The target was a cyclic nucleotide-binding domain-containing protein from Leptothrix ochracea.

Target sequence: MSAMNYENLMHVVQSLNTEDAFRIRIDHFQWRTLANYISPQDFRAGDHLILEGDRDRTVYFLEQGSVQLYPGVSNPGGRVMVLRPGAVLGEIGLFRDGPQVVNAEAMTPVVAWALRLPRFEEMVLRAPALAVEVMRAAGGVVVARARASLHRQGSSGPSMTVY

Starting nanobody, numbered sequentially along the chain: QVQLQESGGGLVQPGGSLRLSCAASGRIRSDDFISWFRQAPGKEREFVAVADGRINRTFYADSVQGRFTVSRDDAKNTVYLQMNSLKPEDTAVYYCAIYRPTSPIGADVYWGQGTQVTVSA

This is the structural model for those sequences.
């Protein structure tokens, strides 16, 4: 049942062309396999997918809606990152244990697919080639967002500092 | 560089109505996200409503669904929040915000100064 529902997610992931896109190159069989490890979750506008300080290492794949990323207790204004369908968030959780460094807040109703860390660990055991490709694609997102953070110099003092 | 100023707040009895205005100092663009938030004393700022200009849709927090309506008048560079059937739980400072896309993955966020709404029985 969940395998049939993933097709819109696959479409938006493959269609997103931003610098921080999750560039996973897998065939349709591997997508079906990936779908067994992820679960759709609904968020209402204003809900947080990620709270700064939490140690939850869940990765989310955005199917519908928009999500803002910002540090601190609440959005302070200034420049923020806004994620569109196809984007991934929480990707750093695949690479390190530690508190979340940003908030991820739904700007609209959101459908996102959760890859919880225990499920990813099962993927490493049962489908290692897929797990490697997931990590490679997530690493690309990490690098793109780190570059964007470094290149925010020269703007008039944005309040957001870290992704 | 958009400056935002809310107005129209005040004291109202339960069941009453208010219409908040948010005047922008510059043009409101068709692809702007326009949001209303509120903050009660001692609480975090919470989402109330959003107008997503990219898809021309509006969305509301469950607590206000059916009672509040967002609208915009681009000719006047003004956003409105119509608040009906007000409850004491709606008491808060109300803020408007504009999220203006600047790149495929970035936006500038502009906040208003806030206007007080008090609903007292």

All structures and effects on binding described here were computed predictions, and none was measured.

## Round 1: T58N and T102V

Neither T58 in the binder's CDR2 nor T102 in its CDR3 had a steady target contact. After T58N and T102V, predicted binding improved, and the variant became the incumbent, the design on which further mutations were made. N58 still made no steady contact, whereas V102 lay against target R79. Valine may have suited the aliphatic stem of that arginine, although the two mutations were not separated.

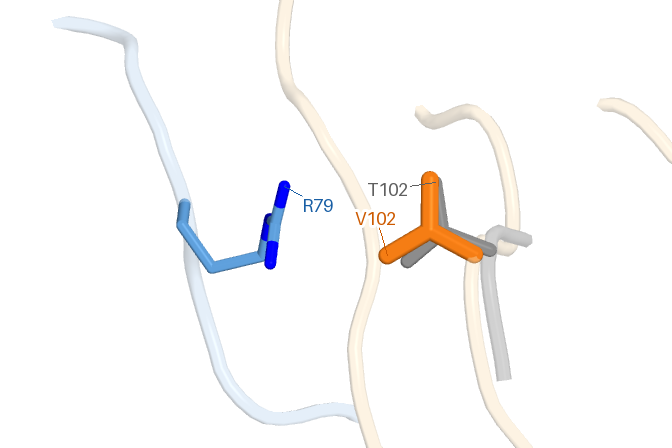
T102V beside target R79, with the old side chain in gray, the new one in orange and the target in blue. Each close-up shows one of several predicted models, with close polar atoms joined by dashes; the text goes by what most predictions agree on, which may be fewer bonds.

## Round 2: D52G and G106S

D52G removed a CDR2 side chain resting on target T108, while G106S enlarged a CDR3 residue that grazed target V80, M81 and V82. In the modelled complex, the variant bound far less favorably than the incumbent and was discarded. It had no reliable pose, so lost packing could not be distinguished from altered loop conformation.

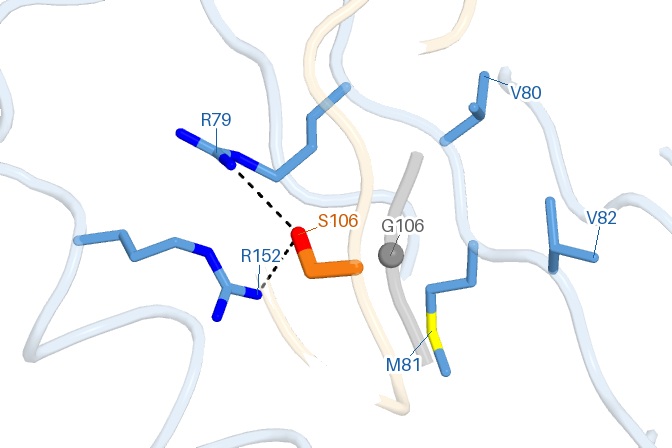
G106S with target R79, V80, M81, V82 and R152.

## Round 3: I105V and D108N

In CDR3, I105V shortened a residue that touched target T18, D20 and M81 and shared a backbone hydrogen bond with V82. D108N neutralized the salt-bridge partner of target R79. Against the incumbent, the variant ranked far lower for predicted binding and was dropped. Its placement was uncertain, but reduced packing and lost charge pairing were both plausible causes.

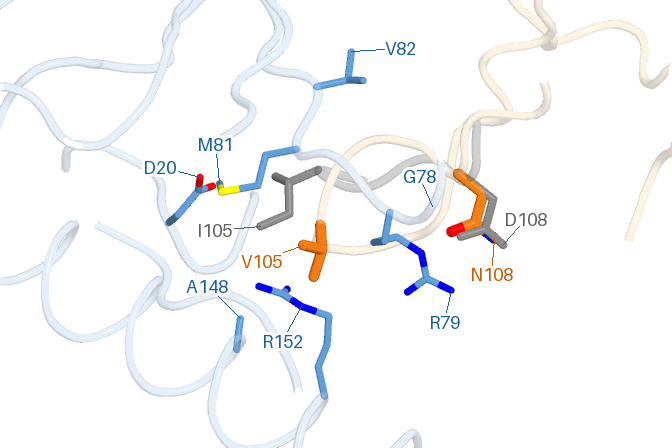
I105V and D108N overlaid on the incumbent's pose, near target D20, R79, M81 and V82.

## Round 4: F59S and Y99V

F59S removed a CDR2 ring lying on target T108 and P109. Y99V replaced a CDR3 tyrosine that hydrogen-bonded to target Q68 and N75 and also touched V80 and M107. Predicted binding deteriorated sharply, and the incumbent stood. No dependable complex emerged, and the loss of either aromatic surface could have been responsible.

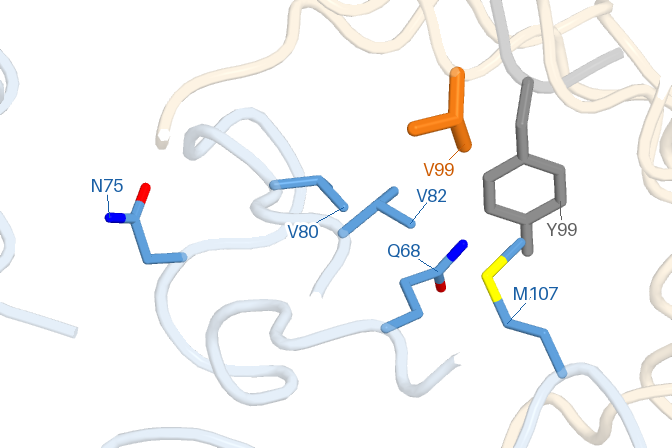
Y99V with target Q68, N75, V80 and M107.

## Round 5: Y99S and G106H

Y99S replaced the same tyrosine, and G106H put a ring where glycine had skimmed target V80 to V82. The variant was modelled to bind about as favorably as the incumbent, which was retained. S99 only brushed target Q68 and M107, but H106 reached target R79, M81 and R152, and binder P104 gained a backbone hydrogen bond to target R84. These gains may have offset the lost tyrosine contacts.

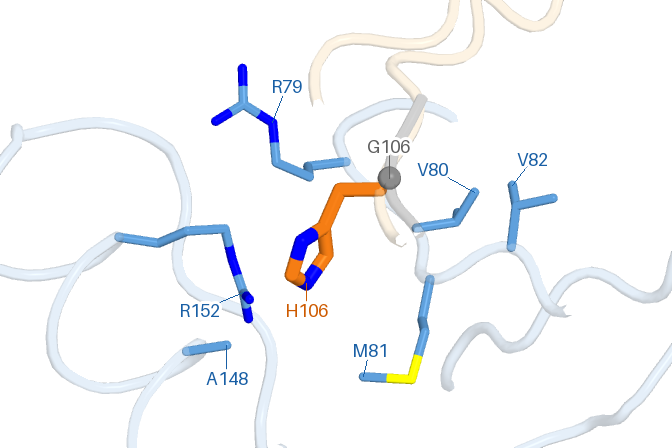
G106H with target R79, M81 and R152.

## Round 6: I55T and I105F

I55T altered a CDR2 residue without steady target contacts, and I105F enlarged the side chain seated against target T18, D20 and M81. The variant ranked far below the incumbent for predicted binding and was rejected. It could not be placed with confidence. Together with round 3, this suggested a site fitted to isoleucine, though both rounds included a second mutation.

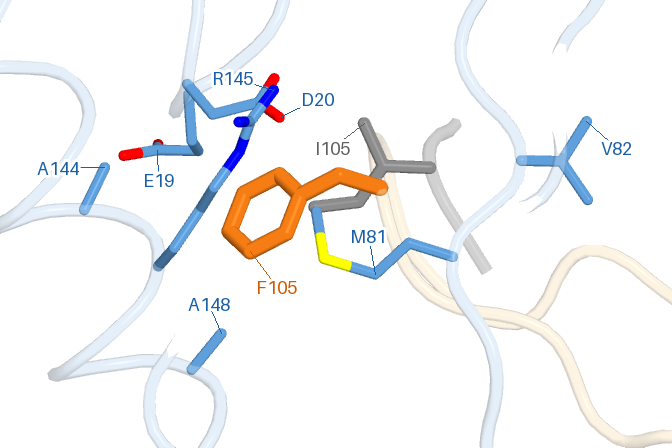
I105F with target D20, M81, V82 and A148.

## Round 7: A107Q and D108Y

A107Q enlarged a CDR3 residue whose backbone paired with target V80, and D108Y replaced the acid bridging to target R79. Computed binding deteriorated greatly, and neither mutation was kept. No convincing pose was found. Added bulk might have disturbed the backbone pairing, and tyrosine could not supply the salt bridge.

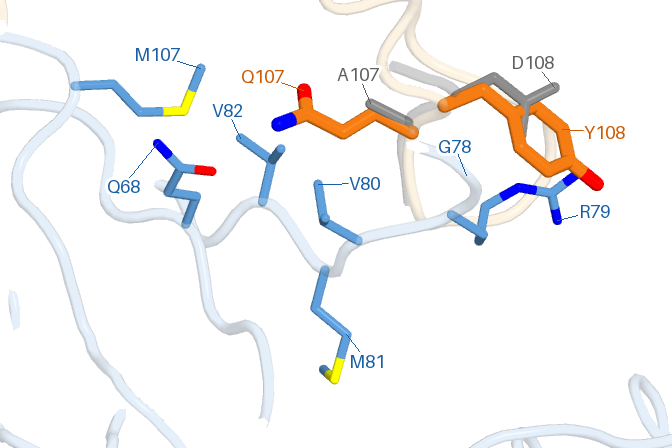
A107Q and D108Y overlaid on the incumbent's pose, near target R79, V80, V82 and M107.

## Round 8: P104E and G106E

P104E and G106E introduced two acids into CDR3, where proline had touched target T18 and glycine had grazed target V80 to V82. In the modelled complex, the variant bound more favorably than the incumbent and replaced it. E104 kept the T18 contact and made a backbone hydrogen bond to target R84. E106 lay along target R79 and formed a salt bridge with R152. Negative charge probably suited this arginine-rich surface, although neither mutation could be credited alone.

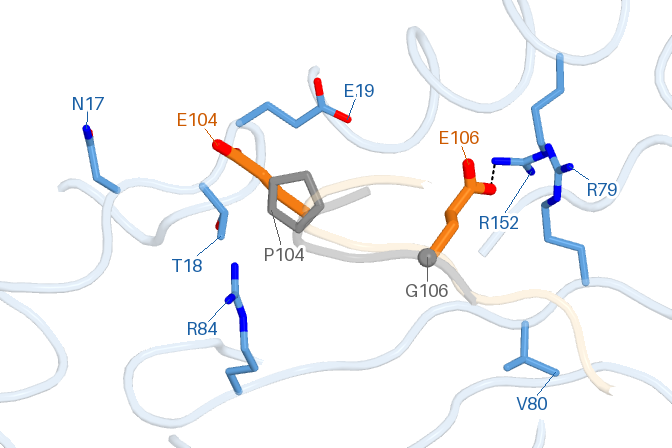
P104E and G106E with target T18, R79, R84 and R152.

## Round 9: F33L and D108E

F33L replaced a CDR1 ring resting on target S66 and M107, and D108E lengthened the acid paired with target R79. Compared with the incumbent, the variant ranked far lower for predicted binding and was set aside. L33 retained only M107, while E108 kept the salt bridge and touched target G78. Preserving the charge was thus insufficient, perhaps because the ring was needed or the longer acid strained the loop.

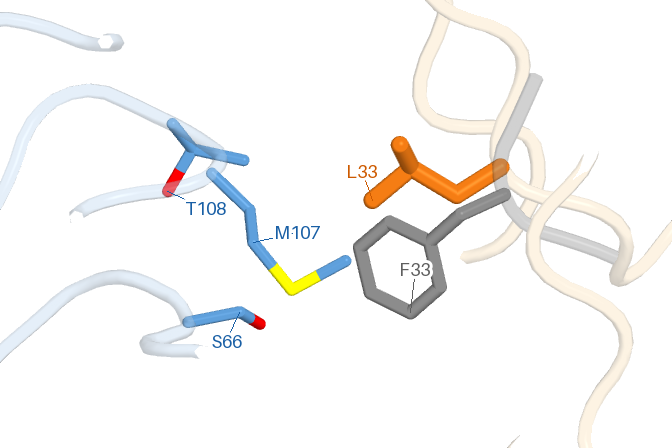
F33L with target S66, M107 and T108.

## Round 10: E104N and V109G

E104N changed the residue contacting target T18 and R84. V109G removed a CDR3 side chain lying on target V80, at a position whose backbone paired with target G78. Predicted binding deteriorated, leaving the incumbent in place. N104 lost the R84 hydrogen bond, G109 kept its backbone bond but lost V80, and binder Y99 lost its hydrogen bond to target Q68. These losses apparently outweighed gains elsewhere, including a salt bridge from E106 to target R79.

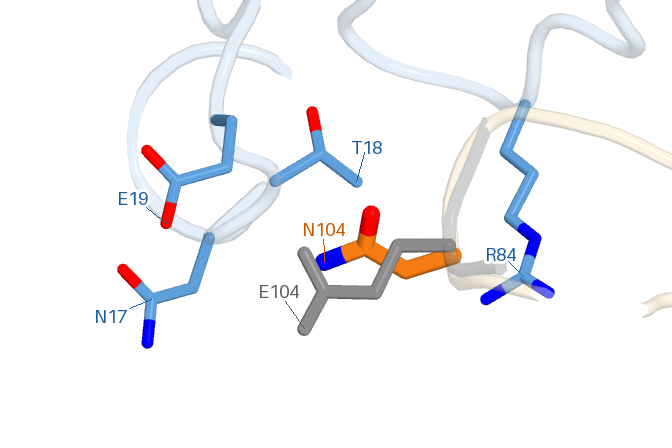
E104N with target N17, T18, E19 and R84.

## Round 11: F59I and Y99R

F59I put a branched aliphatic residue in place of the ring on target T108 and P109. Y99R put a positive charge where tyrosine met target Q68, V80 and M107. The variant was modelled to bind far less favorably than the incumbent and was discarded. Its pose was unreliable. Since Y99 had been replaceable in round 5, suspicion fell on losing F59, though arginine could have been harmful itself.

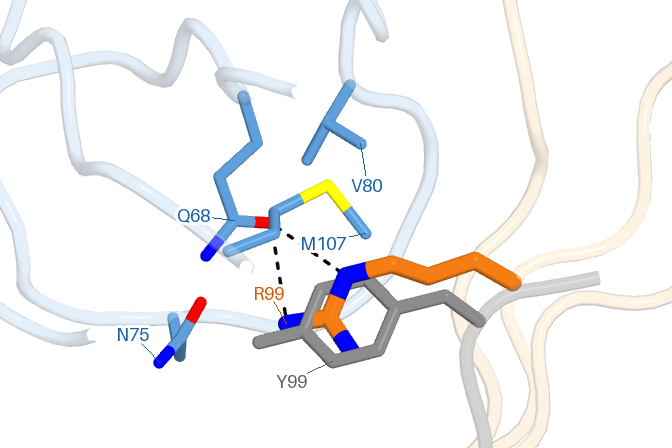
Y99R with target Q68, N75, V80 and M107.

## Round 12: G53L and N56G

G53L and N56G changed two CDR2 residues that lacked steady target contacts. The variant ranked above the incumbent for predicted binding and succeeded it. Neither new residue engaged the target steadily. Elsewhere, binder F33 gained contact with target V82, and E104 lost its bond to target R84. The contacts did not clearly explain the gain, which may have reflected a change in loop shape.

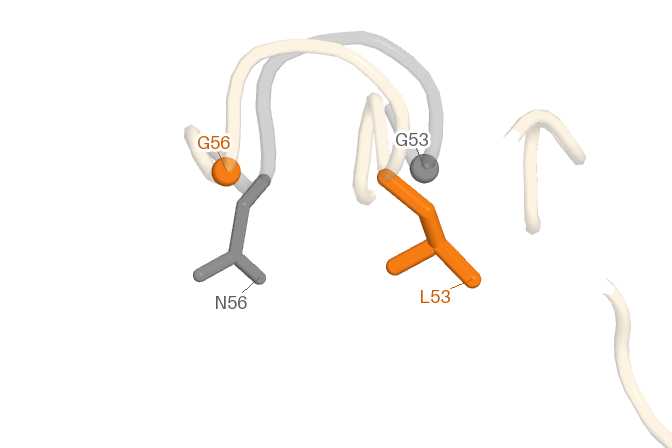
G53L and N56G, with no target residue near enough to be drawn.

## Round 13: A107I and V109P

A107I and V109P altered the residues whose backbones paired with target V80 and G78, respectively; V109 also touched target G77 and V80. Computed binding deteriorated, and the incumbent remained. I107 kept its backbone bond and added packing against target V80, V82 and M107. P109, lacking an amide hydrogen, touched G78 without bonding to it, and binder F33, Y99 and I105 each lost some packing. The interrupted backbone pairing may have cost more than the isoleucine contributed.

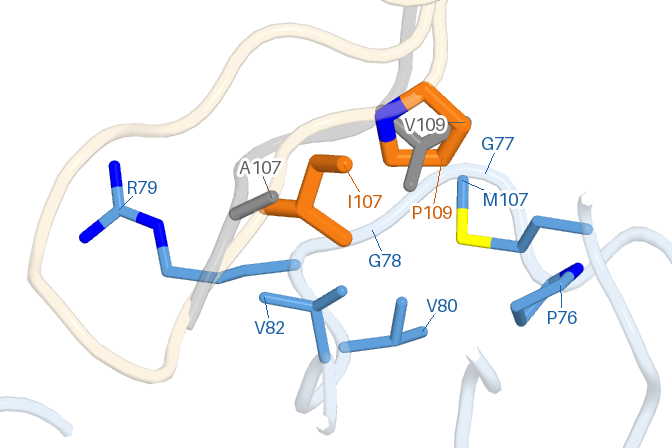
A107I and V109P with target G77, G78, V80, V82 and M107.

## Round 14: R54A and E106I

R54A truncated a CDR2 arginine that lay against target R84 despite their like charges. E106I replaced the acid that touched target R79 and bridged to R152. In the modelled complex, the variant bound less favorably than the incumbent and was not kept. A54 scarcely reached R84, which now paired with binder D52. I106 contacted target R79, M81 and R152 without a salt bridge, and binder V102 lost its hold on R79. Hydrophobic contact may have been a poor substitute for charge pairing, though the lost R54 packing could also have mattered.

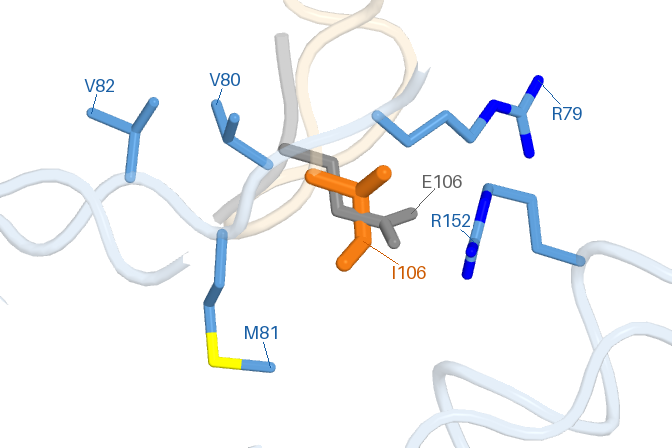
E106I with target R79, M81 and R152.

## Round 15: F59L and A107K

F59L replaced the ring on target T108 and P109, and A107K added a long, positive side chain to the residue paired with target V80. The variant ranked far lower than the incumbent for predicted binding and was rejected. No trustworthy pose was obtained. Loss of the ring was again a possible cause, as was a lysine near the target's arginines.

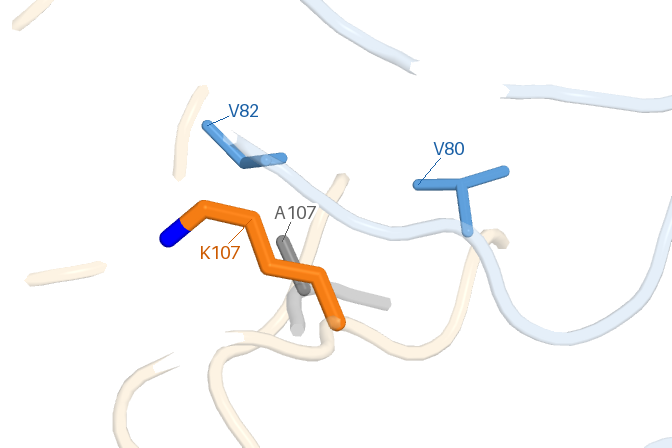
A107K with target V80 and V82.

## The resulting design

The best design was the incumbent from round 12, which carried G53L, N56G, T58N, T102V, P104E and G106E. It had a confidently modelled interface and was predicted to bind far better than the starting nanobody.

Final sequence: QVQLQESGGGLVQPGGSLRLSCAASGRIRSDDFISWFRQAPGKEREFVAVADLRIGRNFYADSVQGRFTVSRDDAKNTVYLQMNSLKPEDTAVYYCAIYRPVSEIEADVYWGQGTQVTVSA

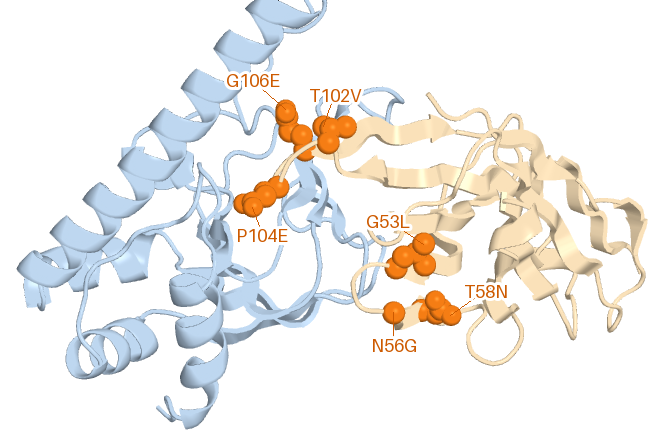
The final complex, with the target in pale blue, the binder in pale orange and side chains that differ from the start as orange spheres.

The predictions favored a CDR3 running alongside target G78 to V82, held by backbone hydrogen bonds from binder I105, A107 and V109. The preferred side chains were isoleucine at 105, alanine at 107 and valine at 109, interleaved with acids: E106 for target R152 and D108 for target R79. Binder V102 and E104 extended the contact to target R79 and T18. Aromatic residues covered the adjoining surface, with F33 on target S66, V82 and M107, F59 on target T108 and P109, and Y99 on target Q68, V80 and M107, although Y99 could give way to serine alongside G106H. Framework F47, D62 and W111 also touched the target but were never varied.

Since all mutations came in pairs, these preferences remained inferences. Within that limit, the predictions argued against removing the rings at binder positions 33 and 59, resizing I105, replacing D108 or E106, enlarging A107, and placing glycine or proline at 109.